The target was a nitroreductase from the Pseudonocardiaceae, and the binder was a nanobody.

Target sequence: MYRTVLEVVGTNDDEYVVVAGLGAGADWFRNIQARPPVEVIVGRCRFPAEHRVLGEDEAVAVIAGYEHRNRLAGPLVRFALGKLLGWRYDGSDLARRRMAIQLPLVGLRPRS

Starting nanobody: QVQLVESGGGLVQAGGSLRLSCAASGFTIRNGYAHWYRQAPGKEREWVAAINDGGSSTHYADSVKGRFTISRDNAKNTVYLQMNSLKPEDTAVYYCNVSKYYDDGSWGNYWGQGTQVTVSS

The two are predicted to dock like this:
Amino acid sequence: MYRTVLEVVGTNDDEYVVVAGLGAGADWFRNIQARPPVEVIVGRCRFPAEHRVLGEDEAVAVIAGYEHRNRLAGPLVRFALGKLLGWRYDGSDLARRRMAIQLPLVGLRPRS
Amino acid sequence: QVQLVESGGGLVQAGGSLRLSCAASGFTIRNGYAHWYRQAPGKEREWVAAINDGGSSTHYADSVKGRFTISRDNAKNTVYLQMNSLKPEDTAVYYCNVSKYYDDGSWGNYWGQGTQVTVSS
Repeated sequence: MYRTVLEVVGTNDDEYVVVAGLGAGADWFRNIQARPPVEVIVGRCRFPAEHRVLGEDEAVAVIAGYEHRNRLAGPLVRFALGKLLGWRYDGSDLARRRMAIQLPLVGLRPRS
Repeated sequence: QVQLVESGGGLVQAGGSLRLSCAASGFTIRNGYAHWYRQAPGKEREWVAAINDGGSSTHYADSVKGRFTISRDNAKNTVYLQMNSLKPEDTAVYYCNVSKYYDDGSWGNYWGQGTQVTVSS
């Protein structure tokens, strides 16, 4: 079983959204596409999860929300995203949409 | 009750104009990216236009650029699509989408039921 730690960039009801790392090439993302379901641990909760790739428009909204909540550390967040992306992330709508294309956002929710 | 409701569709002659409205209830469109999509019979849904959460940035599909204008009025909680120089190929059900973020880390992705636009030759 492959294990990795991912930052949650958004939540909605029982769905947790994470970034796929270095684009679709990240090992964990390829693994969950090939072998669903996966098991997710959030805090003390452990559950088998379904995954979905967020649509581009939805992903842009989630990323914008993440930046808004972290606005006091905005330059640090943009710098960290730039390092992850491999280019300067300036927080513009264009940059955010480019990020959403390059680094798919993945929603994880409990199977029931 | 949270919903988006489209209106303003109908039958119009080629070369005519229509203005579609998308009214949100149960939530505010503030902090929301808004989009129009359309789906013709037997075809996949296609993206038409987008406007960002502040209204400062708009984008259009090539097939409608110069003829359609997306706008928003946050005070009226409504998104609009002004459609000019309509062509028979614009015939479709038009759908409104709002994807918005909230301060608590959640987000919403809302769709309307669609409104029929029919352009006759």

The site combined a helical face, including target Asp57, Glu58, Ala61, His68 and nearby Asp93, with strand residues around Thr11. Numbering runs sequentially along each chain, without an antibody scheme. All structures and binding outcomes here were computed, not measured. Each step was compared with the baseline, the best design up to that point.

## Step 1: Positions 33, 99 and 104

Y33F/S99V/D104H raised computed binding greatly and became the baseline. In CDR1, Phe33 gave up tyrosine's hydrogen bonds to target Asp93 and Arg96 but added Ala61 to its packing against Val60 and Ala64. In CDR3, Val99 packed against target Asp57, Glu58 and Ala61, which serine had only grazed, while His104 stayed peripheral. Binder Ser57 gained a hydrogen bond to target Asp93, and binder His59 met target Leu94. Better nonpolar packing plausibly contributed, though the swaps shared the credit.

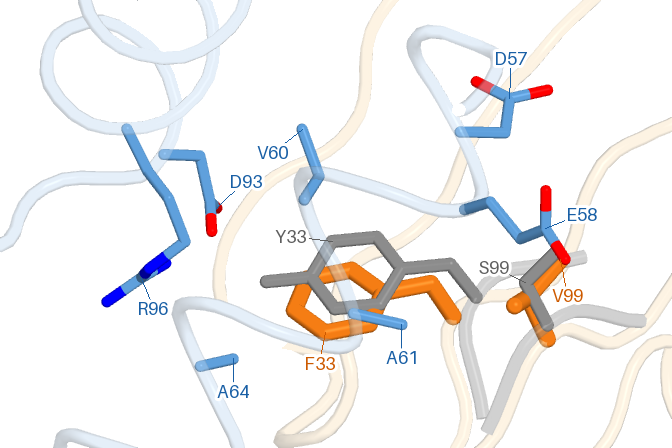
Y33F and S99V near target Asp57, Val60, Ala61 and Asp93, with old side chains gray, new ones orange and target residues blue. In every panel, a dashed line is a polar contact in that particular model; some don't hold up in repeat predictions, and the text doesn't count them.

## Step 2: Positions 99, 101 and 102

Predicted affinity was far lower with V99E/Y101L/Y102H, and no reliable pose emerged. Glu99 would bring negative charge beside target Asp57 and Glu58, while Leu101 removed the ring lying against target Ala64, Gly65 and His68. Any of the three swaps could have been responsible.

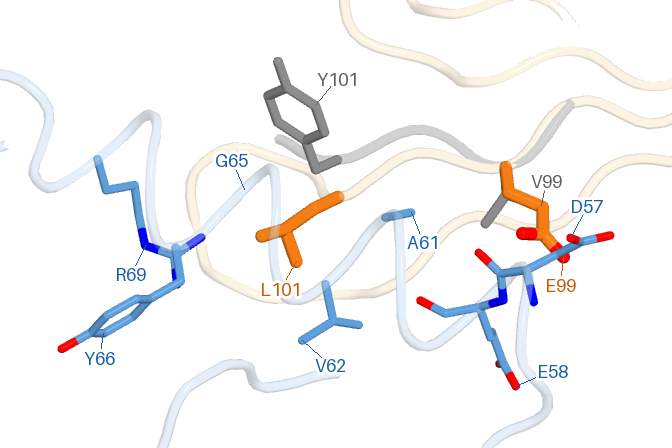
Y101L and V99E overlaid on the baseline pose, near target Asp57, Glu58 and Gly65.

## Step 3: Position 102

Y102N alone sent computed binding sharply down, leaving the pose uncertain. Binder Tyr102 had only brushed target Arg69, so its contacts did not explain the loss. The ring may have supported the shape of CDR3.

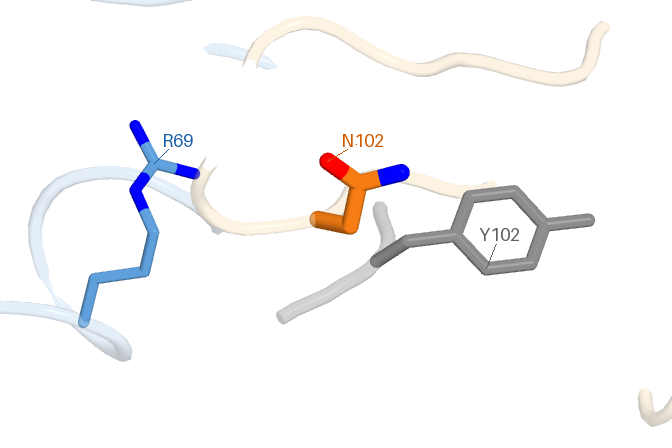
Y102N overlaid on the baseline pose, beside target Arg69.

## Step 4: Position 33

With F33Y, predicted affinity was lower. The restored hydroxyl bonded to target Asp93 and Arg96, and the ring kept its packing, but binder Ser57 lost its bond to Asp93. The two side chains may have competed for that carboxylate, so extra hydrogen bonds brought no net benefit.

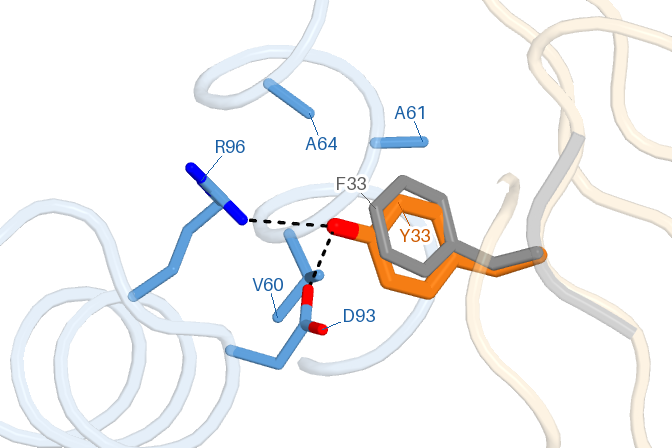
F33Y among target Val60, Ala61, Ala64, Asp93 and Arg96.

## Step 5: Positions 59, 101 and 107

H59R/Y101K/W107S was expected to reduce affinity severely, and gave no dependable pose. Binder Trp107 had covered target Gly10, Thr11, Asn12, Val17, Glu58 and Val62, an area serine could hardly fill. The ring at 101 and the histidine against target Leu94 went too, obscuring which loss mattered most.

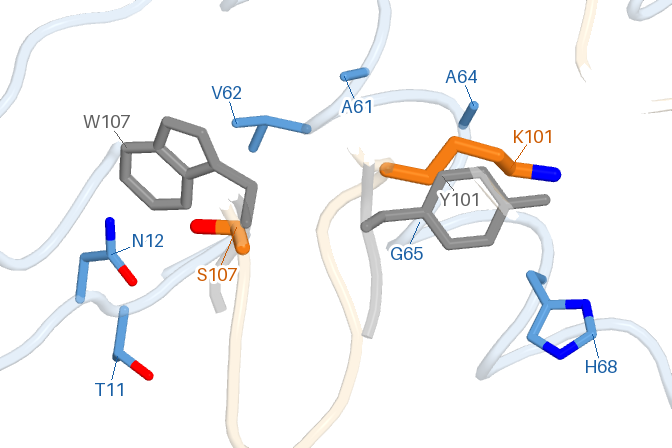
W107S and Y101K overlaid on the baseline pose, near target Thr11, Val62 and His68.

## Step 6: Positions 33, 34 and 107

F33Y/A34M/W107Y left computed binding about level, and the baseline stayed. Tyr33 again bonded to target Asp93 and Arg96, and Met34 made no steady contact. Tyr107 kept most of tryptophan's packing and hydrogen-bonded to target Glu15, Arg52 and Glu58. Binder Asn109 gained a bond to Glu58, but binder His35 lost its bond and Val99 its packing to target Asp57. Gains and losses may have cancelled.

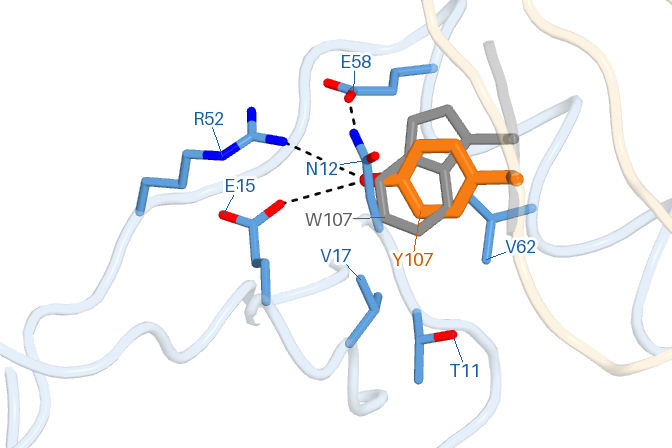
W107Y near target Thr11, Glu15, Arg52 and Glu58.

## Step 7: Position 101

Under Y101D, computed binding fell steeply and the pose became unreliable. Tyrosine had lain against target Ala64, Gly65 and His68, where small helix residues leave room for a flat ring. A short, charged aspartate probably could not cover that surface.

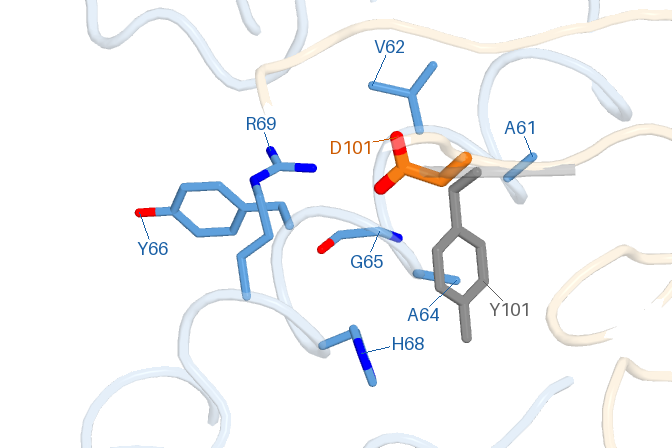
Y101D overlaid on the baseline pose, near target Ala64, Gly65 and His68.

## Step 8: Positions 52, 103 and 106

N52D/D103E/S106Y gave much lower predicted affinity and a different pose. Binder Asn52 and Asp103 had hydrogen-bonded to target Asp93 and His68 respectively, and neither replacement held a steady contact. Position 106 traded its backbone bond with target Thr11 for packing against target Gln102. Repulsion between the new Asp52 and Asp93 was one possible cause.

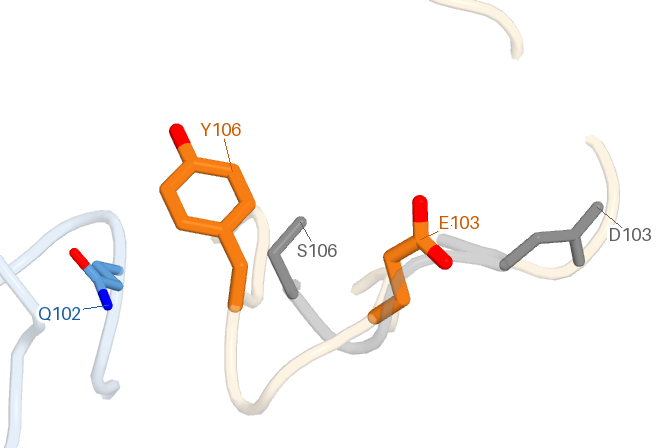
S106Y and D103E with target Gln102, the earlier binder overlaid on the variant's pose.

## Step 9: Position 99

V99I made little difference to predicted affinity and was not kept. Isoleucine packed against the same target Asp57, Glu58 and Ala61, while binder His35 lost its bond to Asp57. The extra carbon apparently fitted without paying off.

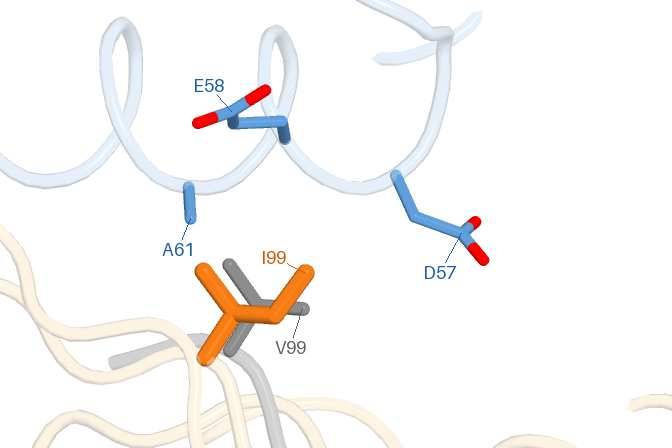
V99I against target Asp57, Glu58 and Ala61.

## Step 10: Positions 99, 101 and 103

Computed binding dropped heavily with V99I/Y101D/D103F, and no pose could be trusted. Phe103 lacked the carboxylate that had bonded to target His68, but Y101D had been similarly damaging alone, so this said little about position 103.

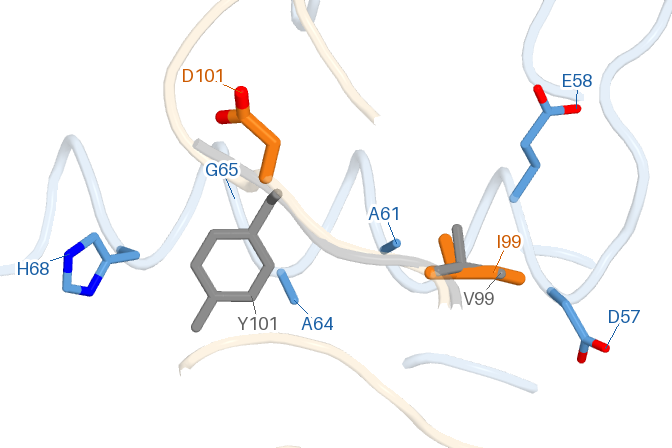
Y101D and V99I overlaid on the baseline pose, near target Glu58, Ala61 and His68.

## Step 11: Position 105

G105Y was expected to hurt binding badly. Binder Gly105 had made a backbone-to-backbone hydrogen bond with target Thr11. In a changed pose, Tyr105 instead bonded to target Glu15 and Arg109 and packed around Glu50, His51 and Arg52. The original close approach probably needed glycine's small size or flexibility.

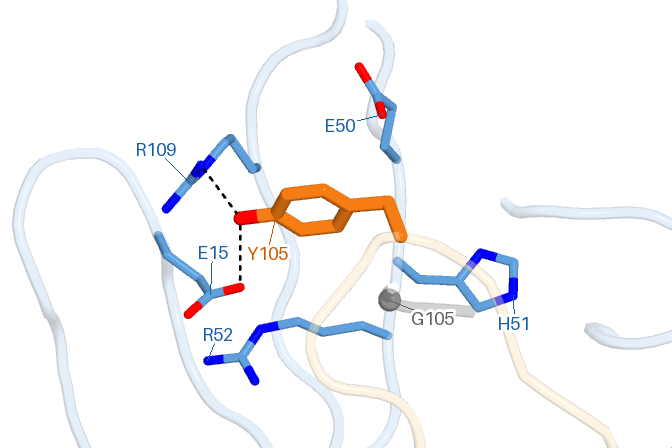
G105Y near target Glu15, Arg52 and Arg109, the earlier binder overlaid on the variant's pose.

## Step 12: Position 52

N52L lowered predicted affinity greatly, with no convincing pose. In CDR2, Asn52 had both packed against and hydrogen-bonded to target Asp93. Leucine is similar in size but cannot donate that bond, suggesting that the neutral polar amide mattered.

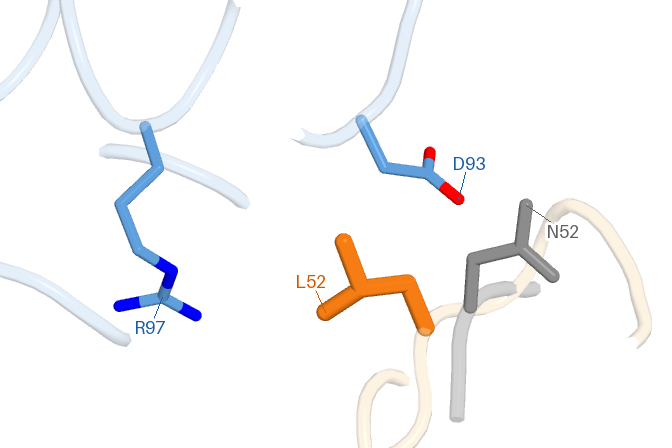
N52L near target Asp93 and Arg97.

## Step 13: Positions 57, 105 and 106

For S57D/G105K/S106R, computed binding was far down and the pose unresolved. The binder's new Asp57 replaced a hydrogen-bond donor to target Asp93 with a like charge. Long side chains at 105 and 106 may also have crowded the backbone pairing with target Thr11.

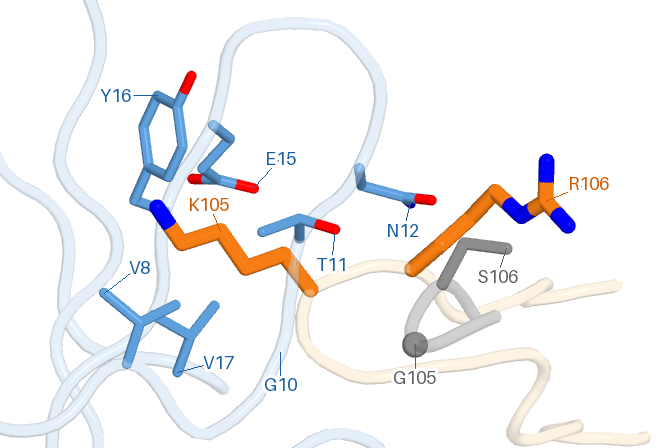
G105K and S106R overlaid on the baseline pose, near target Gly10, Thr11 and Asn12.

## Step 14: Positions 57, 97 and 105

S57P/N97F/G105F was likewise expected to reduce affinity sharply, and yielded no credible pose. Proline removed the hydroxyl facing target Asp93, and Phe97 replaced a residue that scarcely reached target Asp57. Bulk at 105 again accompanied a loss, though it was not isolated here.

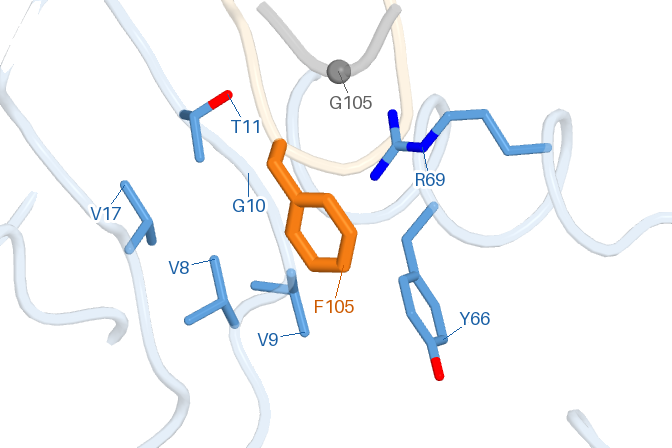
G105F overlaid on the baseline pose, near target Gly10, Thr11 and Val17.

## Step 15: Position 107

W107Y by itself raised predicted affinity and became the baseline. Tyrosine gave up target Gly10 but still packed against Thr11, Asn12, Val17, Glu58 and Val62 and bonded to Glu58. Its backbone bond moved from Asn12 to Thr11, while binder Val99 lost contact with target Asp57. The smaller ring may have seated the loop better against the strand. In step 6, F33Y had perhaps masked this benefit.

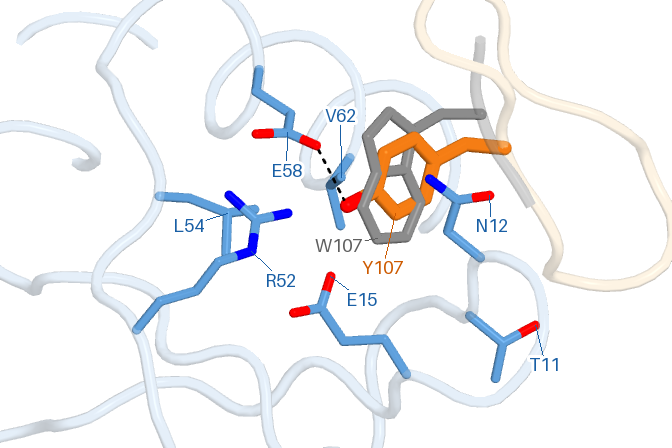
W107Y near target Thr11, Asn12, Glu58 and Val62.

## Step 16: Positions 32, 99 and 104

Computed binding went up with G32A/V99I/H104D, which was carried forward. Ile99 regained packing against target Asp57, and binder His59 gained a hydrogen bond to target Asp93. Ala32 had no steady contact, and Asp104, like histidine, only grazed target Arg69. Since V99I had been neutral on the previous baseline, the gain could not be assigned to it alone.

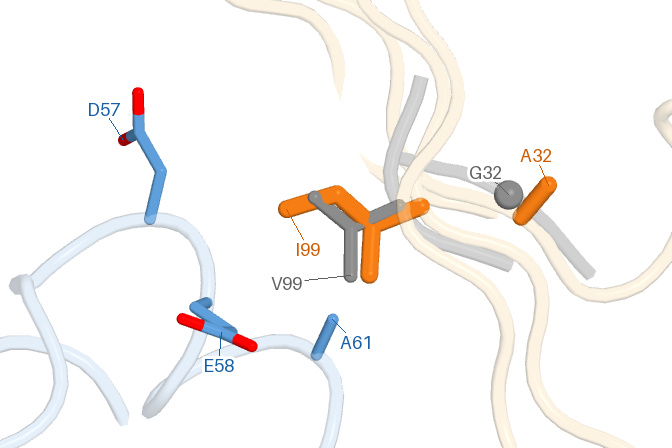
V99I and G32A, with target Asp57, Glu58 and Ala61.

## Step 17: Positions 33, 54 and 107

With F33Y/G54D/Y107W, predicted affinity was lower. Tyr33 recovered its bonds to target Asp93 and Arg96, Trp107 returned to target Gly10 and the backbone bond with Asn12, and binder Asp54 made no steady contact. The loss agreed with the single swaps in steps 4 and 15.

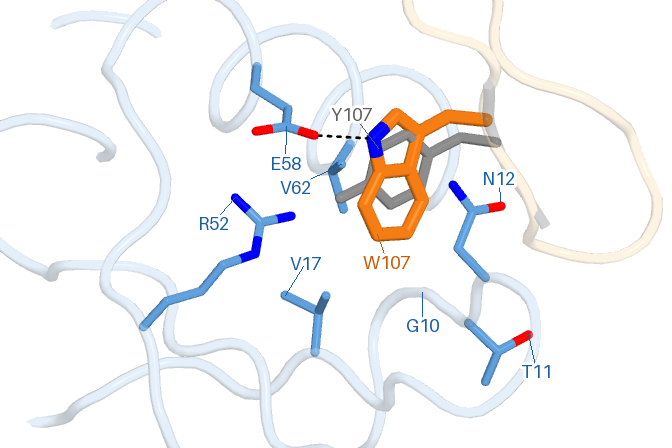
Y107W near target Gly10, Asn12, Glu58 and Val62.

## What the predictions favored

The best design came from step 16. It differed from the start by G32A/Y33F/S99I/W107Y, with far higher predicted affinity and a confidently modelled interface.

Final nanobody: QVQLVESGGGLVQAGGSLRLSCAASGFTIRNAFAHWYRQAPGKEREWVAAINDGGSSTHYADSVKGRFTISRDNAKNTVYLQMNSLKPEDTAVYYCNVIKYYDDGSYGNYWGQGTQVTVSS

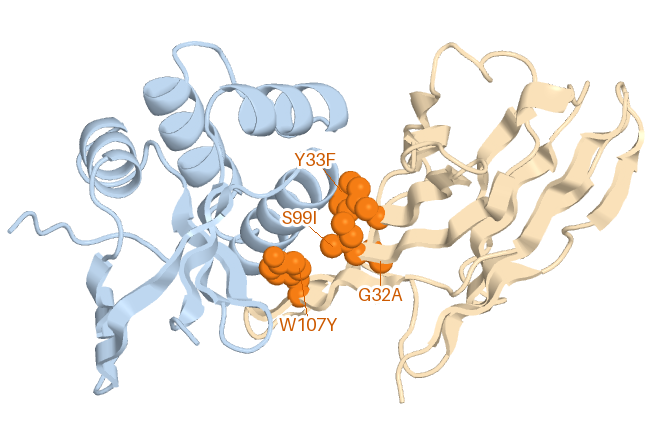
The final complex, with the target pale blue, the binder pale orange and side chains differing from the start as orange spheres.

On the target's helical face, the predictions favored phenylalanine at binder position 33, valine or isoleucine at 99, and tyrosine at 101. Binder His35 and Tyr37 met target Asp57, and binder Asp103 bonded to target His68. At the strand, the preference was for glycine at 105 and tyrosine over tryptophan at 107, both pairing with the backbone of target Thr11. Around target Asp93, neutral hydrogen-bond donors were retained at binder positions 52, 57 and 59.

The predictions argued against bulk at 105, leucine at 52, tyrosine at 33, and giving up the rings at 101 or 102. Acidic side chains facing the target's Asp57, Glu58 or Asp93 also looked best avoided, although that evidence came only from combined swaps.